Client: My starting design is a 90-residue minibinder: GPEEEFIVHEASDGSAVQVMLERGEVKGILAYEDGRYVFRKPTKRELEDSLRLLRKLERAINEDSEAFREMKRELRRAMRIVEREIERMQ

Its target is a thioesterase superfamily protein from Bacteroidales: MKQPIKYQYGLTLKVRDYECDLQGVVNNSNYQCYMEHTRHEFWLALGDSFAEMHEEGLDLFVYKVSITYHRSLRSGDTFHTALRARREGAKLIFDQVIVRSDGVKCASGVIEAVAVQNGRTTRGECFDGIMARAEAYSESHPYDLTIL

This is the structural model for those sequences.
């Protein structure tokens, strides 16, 4: 049985006409854009910096994104885009969801990243600090998809 | 219906190029332009840069688990798809 996901961070956005096809339906590619934007904003909210990691000789690679599309977003829709970060062995995983304001799930995603240091993949120890900050952020900034 | 996609990029140095693959084909790239993320067709150079990054990550994996072996196989599959698209642009 799939366990419920407690999301740590989210944004409320509104679909713009230029994100849509001629029928007013959001192109699937824009779901990737919404999800990337959400990860970027989350990282900034944690006070983390990819530049600081790079200066320490540590590069993050997102090597796989898996997205499942459910219901379409349309021009003018308001939606929530949320994420949760977790460790899986050497990987940092983002579980992401896009939910229309009426509660309908529109897309879900699993984004997998690894860290490289000195030309070699790490065992993911570098993510422990990030995970602790994500947990602390979630505790001080509670997020509940159902009440937004 | 459900779809699975692979996106490949190097995000840590600010030069990320995220090539979107679907059903064995290059669908486009996710680029940061004029203050926002946009999806568009890649240039040949962008595909070549993506291939270089895929190779860099594949070489960085020094097999120490089944998860890393599977990742290496996925990277090699992605590399073949990108290589084929570059050839089509010749």
């Amino acid at each position: 049985m799939k366990q419920p996901i407690k999301y740590q961070y989210g944004l409320t956005l509104k679909v713009r006409d230029y994100e849509c096809d001629l029928q007013g339906v959001v192109n699937n590619s824009n779901y990737q854009c919404y999800m990337e934007h959400t990860r970027h904003e989350f990282w900034l909210a944690l006070g983390d910096s990819f530049a600081e990691m790079h200066e320490e000789g540590l590069d993050l690679f997102v090597y796989k994104v898996s997205i499942t599309y459910h219901r379409s977003l349309r021009s003018g829709d308001t939606f929530h885009t949320a994420l949760r970060a977790r460790r899986e062995g050497a990987k940092l995983i983002f579980d992401q969801v896009i939910v229309r304001s009426d509660g309908v799930k529109c897309a879900s995603g699993v984004i997998e990243a690894v860290a490289v240091q000195n030309g070699r993949t790490t065992r993911g120890e570098c993510f422990d600090g990030i995970m602790a900050r994500a947990e602390a952020y979630s505790e001080s900034h509670p997020y509940d998809l159902t009440i937004l | 219906g459900p779809e699975e996609e692979f996106i490949v990029h190097e995000a840590s140095d600010g030069s990320a190029v995220q090539v979107m693959l679907e059903r064995g084909e290059v669908k486009g790239i996710l680029a940061y332009e004029d203050g926002r993320y946009v999806f568009r067709k890649p240039t040949k150079r962008e595909l070549e840069d993506s291939l270089r990054l895929l190779r860099k990550l594949e070489r960085a994996i020094n097999e120490d688990s089944e998860a890393f072996r599977e990742m290496k196989r996925e990277l090699r599959r992605a590399m073949r798809i990108v290589e084929r698209e570059i050839e089509r642009m010749q």

How does the binder sit?

Consultant: Its first strand pairs with the target strand around Val65, and the rest of its sheet covers the target helix from Ser29 to His37. Its two helices meet target Phe61, Tyr63, Val114 and the loop around Thr121. All structures and outcomes here are predictions, with no affinity measurements behind them.

Client: Taking that as the reference, what does F6Y in the first strand do?

Consultant: The predicted effect is neutral. Binder Phe6 rests against target Lys64 and makes a backbone hydrogen bond with Val65, while tyrosine only grazes both. The reference stays.

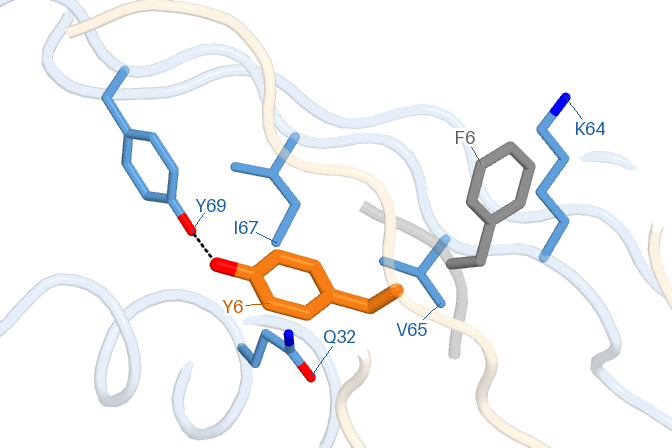
F6Y is shown near target Lys64 and Val65, with the old side chain gray, the new one orange and target residues blue. Each close-up shows one of several predicted models, with close polar atoms joined by dashes; some don't hold up in repeat predictions, and the text doesn't count them.

Client: And D13M, in the following loop?

Consultant: Expected affinity is about the same. Methionine lies against target His54, which aspartate hardly reaches, but the replacement is not kept.

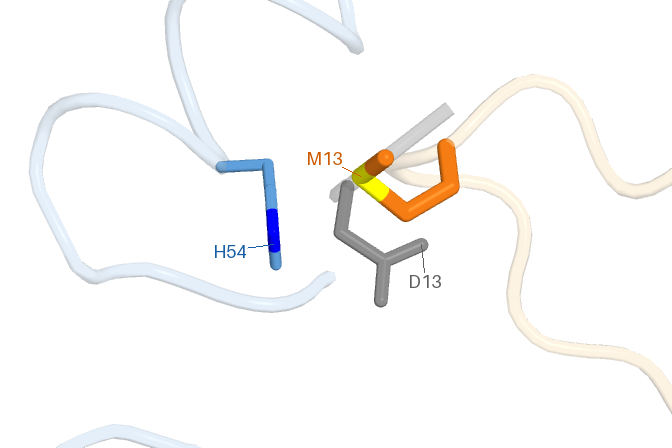
D13M is shown beside target His54.

Client: What about L57I and F68V, one in each helix?

Consultant: The modelled interface deteriorates. Binder position 57 keeps target Phe61 but loses Tyr63, position 68 loses target Ala90 and Thr121, and binder Ala60 comes away from target Arg120. Shorter, beta-branched side chains probably fill this surface less well, though neither replacement can be blamed alone.

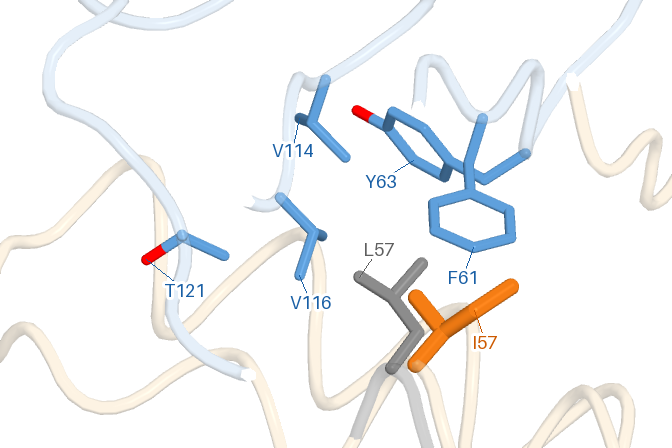
L57I is shown with target Phe61, Tyr63 and Val114.

Client: V38T in the fourth strand, with K56H in the first helix?

Consultant: No real change is predicted. Binder position 38 has no stable target contact either way, and histidine leans on target Phe61 as lysine does.

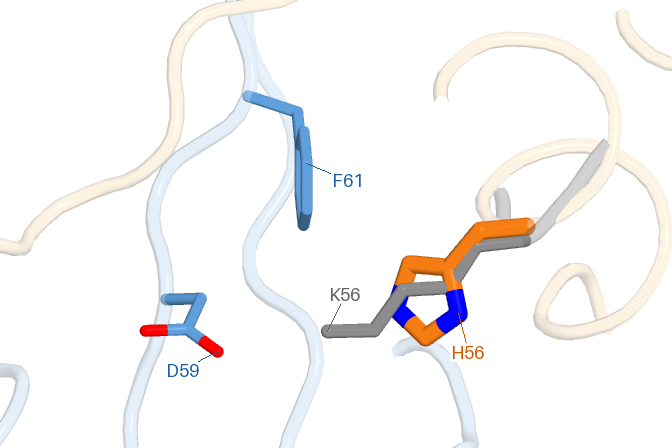
K56H appears with target Asp59 and Phe61.

Client: How do R36S and F39Q fare in the fourth strand?

Consultant: The modelled interface holds level. Serine gives up most contact with target Tyr18, while glutamine replaces packing against target Ser29 with a hydrogen bond. Elsewhere, gained packing and a lost hydrogen bond may offset each other.

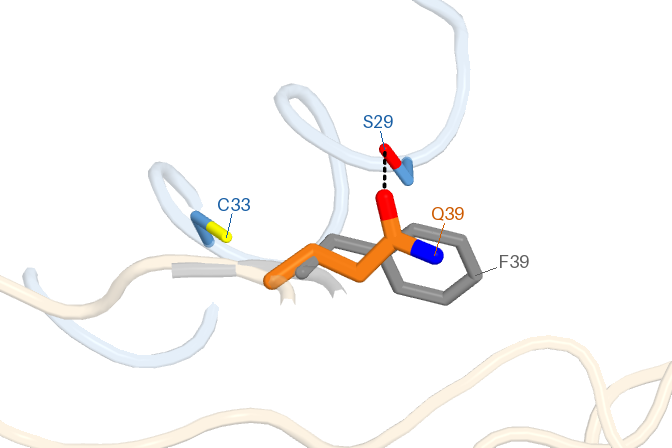
F39Q appears with target Ser29 and Cys33.

Client: What about E10F, in the first strand?

Consultant: Its predicted effect is neutral. It removes a negative charge near target Asp59 and trades contact with target Phe61 for Phe50, Leu60 and Val62. That looks favorable, so the contacts leave the outcome unexplained.

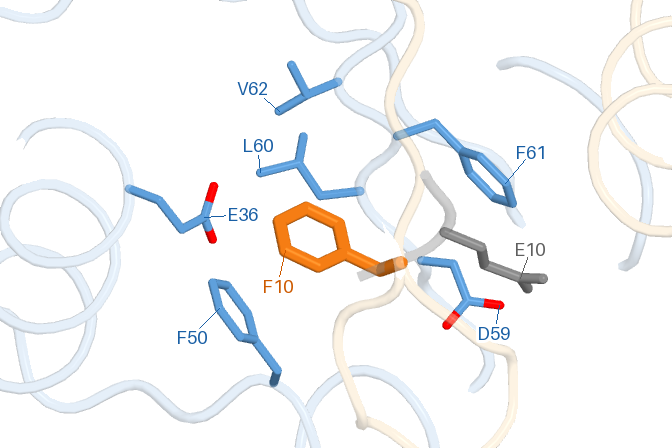
E10F is shown among target Phe50, Asp59, Leu60 and Val62.

Client: And E3D, early in that strand?

Consultant: Affinity is expected to stay similar. The shorter acid loses target Tyr69 and only brushes Ile67, while binder Arg36 gains a hydrogen bond to target Tyr18.

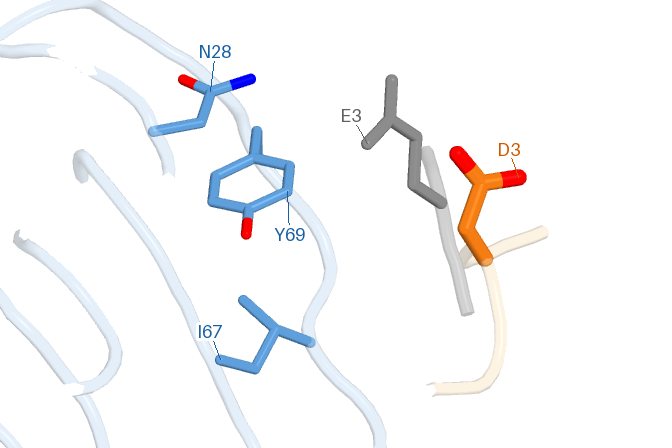
E3D is shown near target Ile67 and Tyr69.

Client: What happens with L53I and M71Q in the helices?

Consultant: This variant is expected to reduce affinity. Isoleucine gains contact with target Phe61, and glutamine hydrogen-bonds to target Tyr63 but loses methionine's contact with Val114. A polar amide may suit that hydrophobic patch poorly, although the two replacements are not separated.

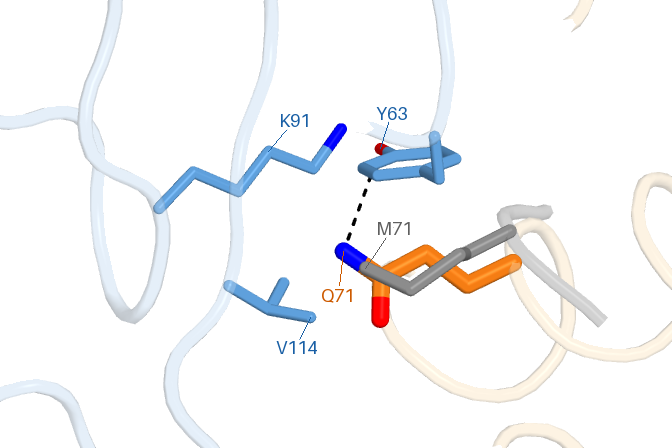
M71Q appears with target Tyr63, Lys91 and Val114.

Client: What about reversing a charge with E3R?

Consultant: The prediction is essentially unchanged. Arginine keeps contact with target Tyr69 and adds a hydrogen bond to it, plus a backbone bond to target Ile67. The starting design remains the reference.

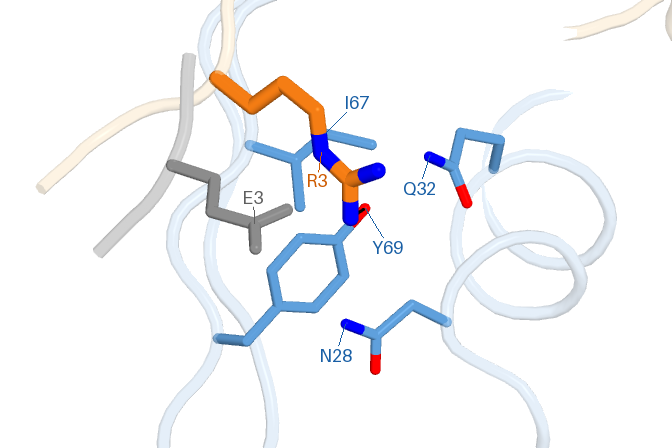
E3R is shown with target Ile67 and Tyr69.

Client: E5L and I7V together, in the first strand?

Consultant: Their predicted effect is neutral. Leucine cannot make glutamate's hydrogen bond to target Gln32, and valine loses isoleucine's contact with target Val65. Neither interaction seems essential in this pose.

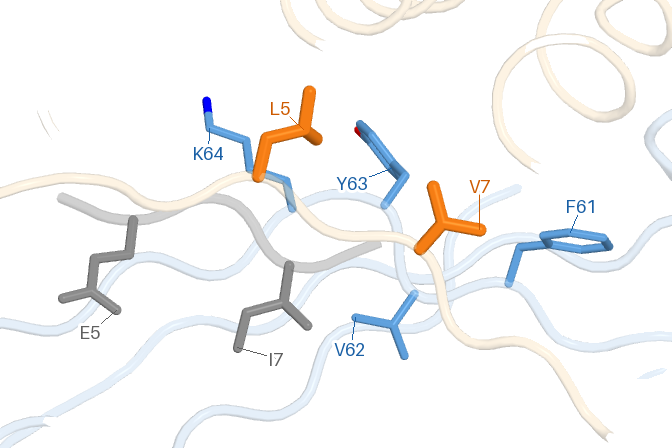
E5L and I7V appear near target Val62 and Lys64, with the old binder overlaid on the new pose.

Client: And H9V, in the same strand?

Consultant: The modelled interface improves, and this variant becomes the reference. Histidine touches target Val62, whereas valine meets target Phe61. New backbone hydrogen bonds join binder Val8 to target Tyr63 and binder Pro2 to target Tyr69. Valine favors extended strands, so it may help the two strand edges pair in a better alignment.

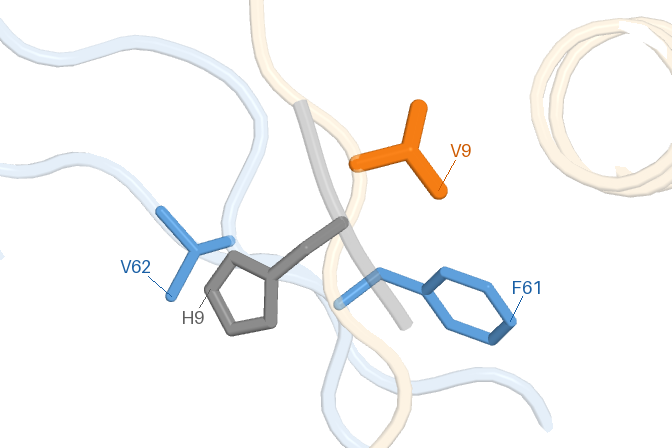
H9V is shown with target Phe61 and Val62.

Client: What does E3Y do on that reference?

Consultant: Predicted affinity hardly moves. Binder Glu3 now only skims target Ser66, Ile67 and Thr68, and the larger ring finds no firmer contact.

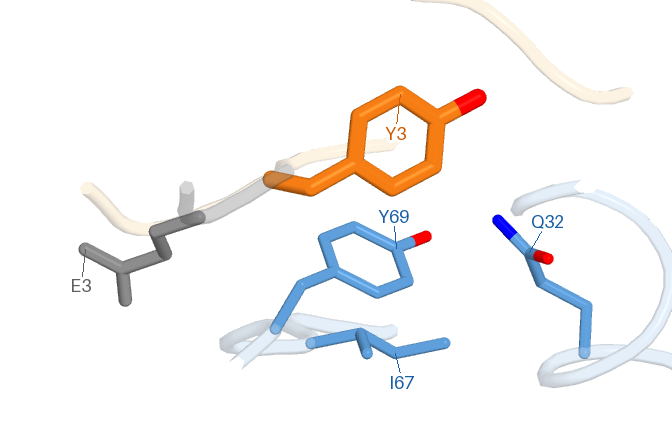
E3Y appears near target Ile67 and Tyr69, with the old binder overlaid on the new pose.

Client: How about Q18M in the second strand, with N62H between the helices?

Consultant: The predicted effect is positive, and both are carried forward. Methionine gives up glutamine's hydrogen bond to target Glu36, leaving only light contact. Histidine settles against target Arg120, which asparagine scarcely reaches. That packing may help, but some contacts disappear elsewhere, and the credit belongs to the pair.

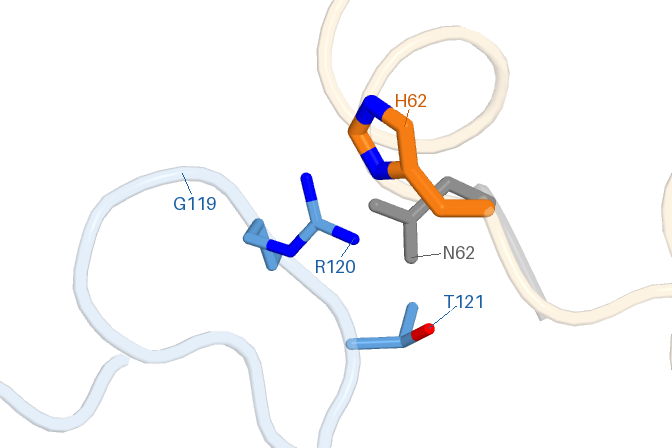
N62H is shown with target Gly119, Arg120 and Thr121.

Client: And E10S, in the first strand?

Consultant: The modelled interface is no better or worse. Serine makes a backbone hydrogen bond with target Val62, where glutamate only grazes Leu60 and Phe61. It is not kept.

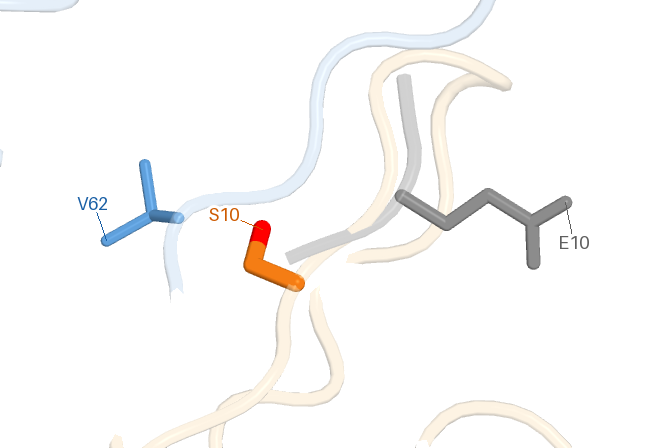
E10S appears beside target Val62, with the old binder overlaid on the new pose.

Client: What about E5S?

Consultant: No shift in affinity is expected, so the reference stays. Both side chains sit loosely by target Lys64 and Val65, suggesting this position contributes little here.

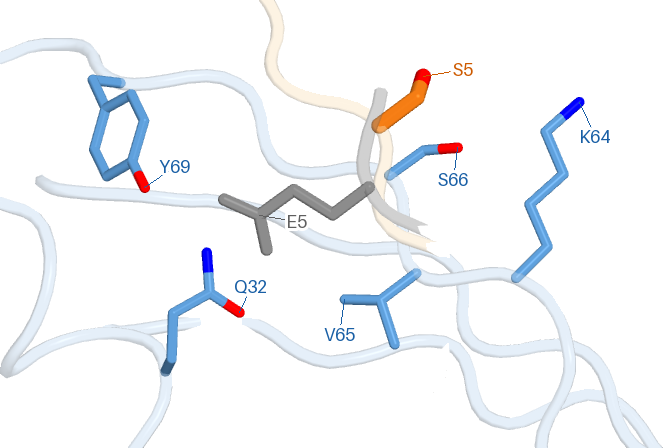
E5S is shown near target Lys64, Val65 and Ser66.

Client: What does F6Y do on the current reference?

Consultant: It is expected to enhance affinity, and it joins the reference. Binder Phe6 now only brushes target Tyr63, whereas tyrosine lies against target Gln32 and makes a backbone bond with Val65. Binder Glu5, Ile7 and Met18 gain contact with target Ser66, Tyr63 and Gln32, respectively. A hydroxyl-bearing ring may suit the polar target Gln32, but the same replacement is neutral in the starting design, so its value apparently depends on the intervening changes.

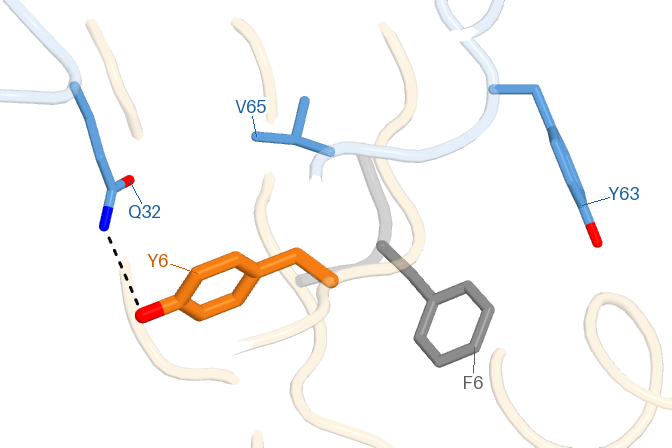
F6Y is shown with target Gln32, Tyr63 and Val65.

Client: P2R near the amino terminus, with M20F in the second strand?

Consultant: The predicted effect is negative. Arginine keeps the backbone bond to target Tyr69 but loses proline's packing there. Phenylalanine reaches target Gln32, unlike binder Met20, while binder Met18 loses target Gln32 and Val65. The ring may be displacing its neighbor.

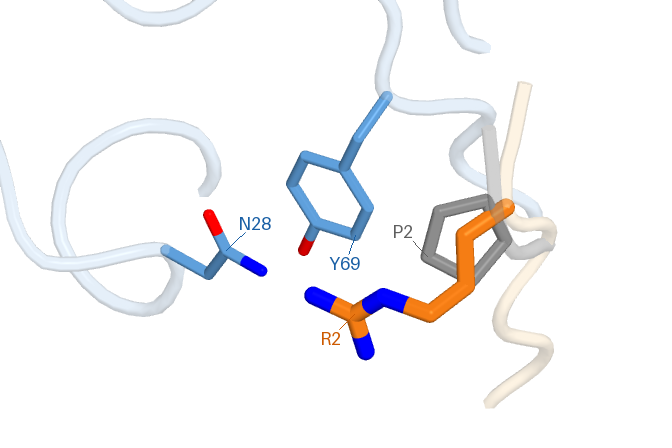
P2R appears with target Asn28 and Tyr69.

Client: And E5D?

Consultant: The modelled interface deteriorates. Binder Glu5 now touches and hydrogen-bonds to target Ser66, and aspartate, one carbon shorter, does neither. Binder Ile7 also loses target Tyr63, and binder Met18 loses target Gln32 and Val65. The charge is unchanged, so shorter reach or aspartate's poor fit in strands may be responsible.

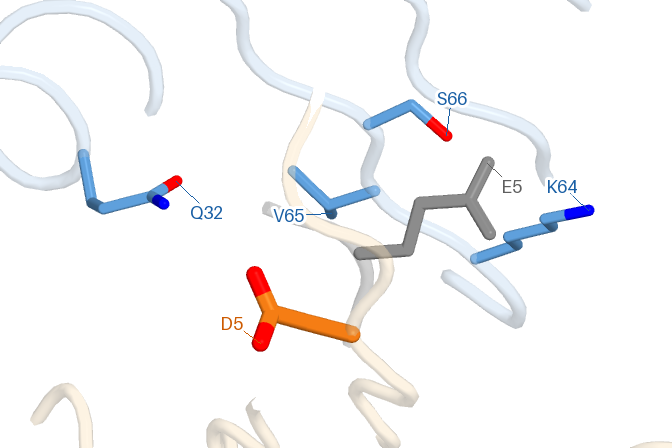
E5D is shown with target Lys64, Val65 and Ser66.

Client: What about P2R alone?

Consultant: Its predicted effect is neutral, and it is not kept. Packing against target Tyr69 again disappears while the backbone bond survives. This points to M20F, alone or in combination, as the liability in the paired variant.

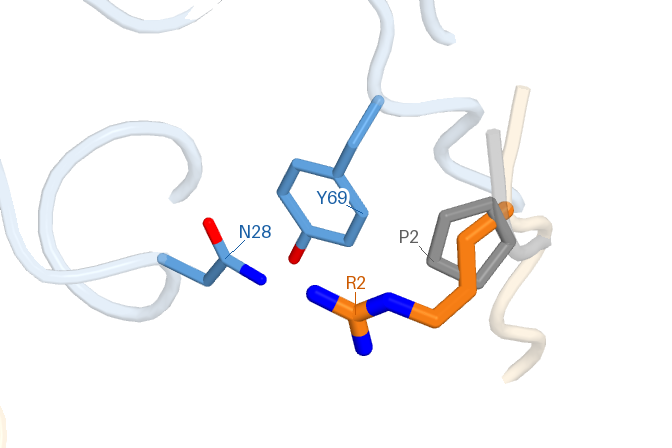
P2R is shown beside target Asn28 and Tyr69.

Client: Which design is best overall?

Consultant: The one carrying H9V, Q18M, N62H and F6Y. Its interface is confidently modelled, and the predicted improvement over the start is large: GPEEEYIVVEASDGSAVMVMLERGEVKGILAYEDGRYVFRKPTKRELEDSLRLLRKLERAIHEDSEAFREMKRELRRAMRIVEREIERMQ

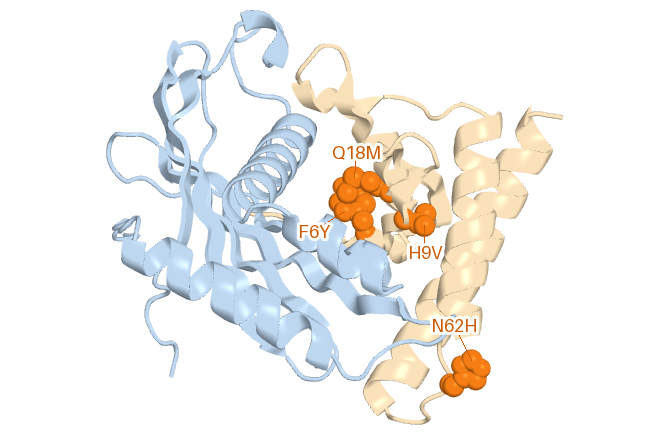
The final complex shows the target in pale blue and the binder in pale orange, with changed side chains as orange spheres.

Client: So what does this target want from a binder?

Consultant: The predictions favor an extended strand pairing, with the backbones of binder Pro2, Glu4, Tyr6 and Val8 bonded to target Tyr69, Ile67, Val65 and Tyr63. Along that binder strand, they favor valine at 9 and, in the final setting, tyrosine at 6 and glutamate over aspartate at 5.

They also favor binder Met18 and His62 as a pair, ending up against target Gln32 and Val65, and target Arg120, respectively. Binder Leu30 and Tyr37 cover the target helix, though neither is varied. Large hydrophobic side chains appear preferable at binder 57, 68 and 71, facing target Phe61, Tyr63, Ala90 and Val114.

The predictions argue against making that group smaller or more polar, and against an aromatic ring at binder 20, although this evidence comes from paired replacements. Binder positions 3, 10 and 13 tolerate change without benefit, so an added contact alone is no reason to expect higher affinity.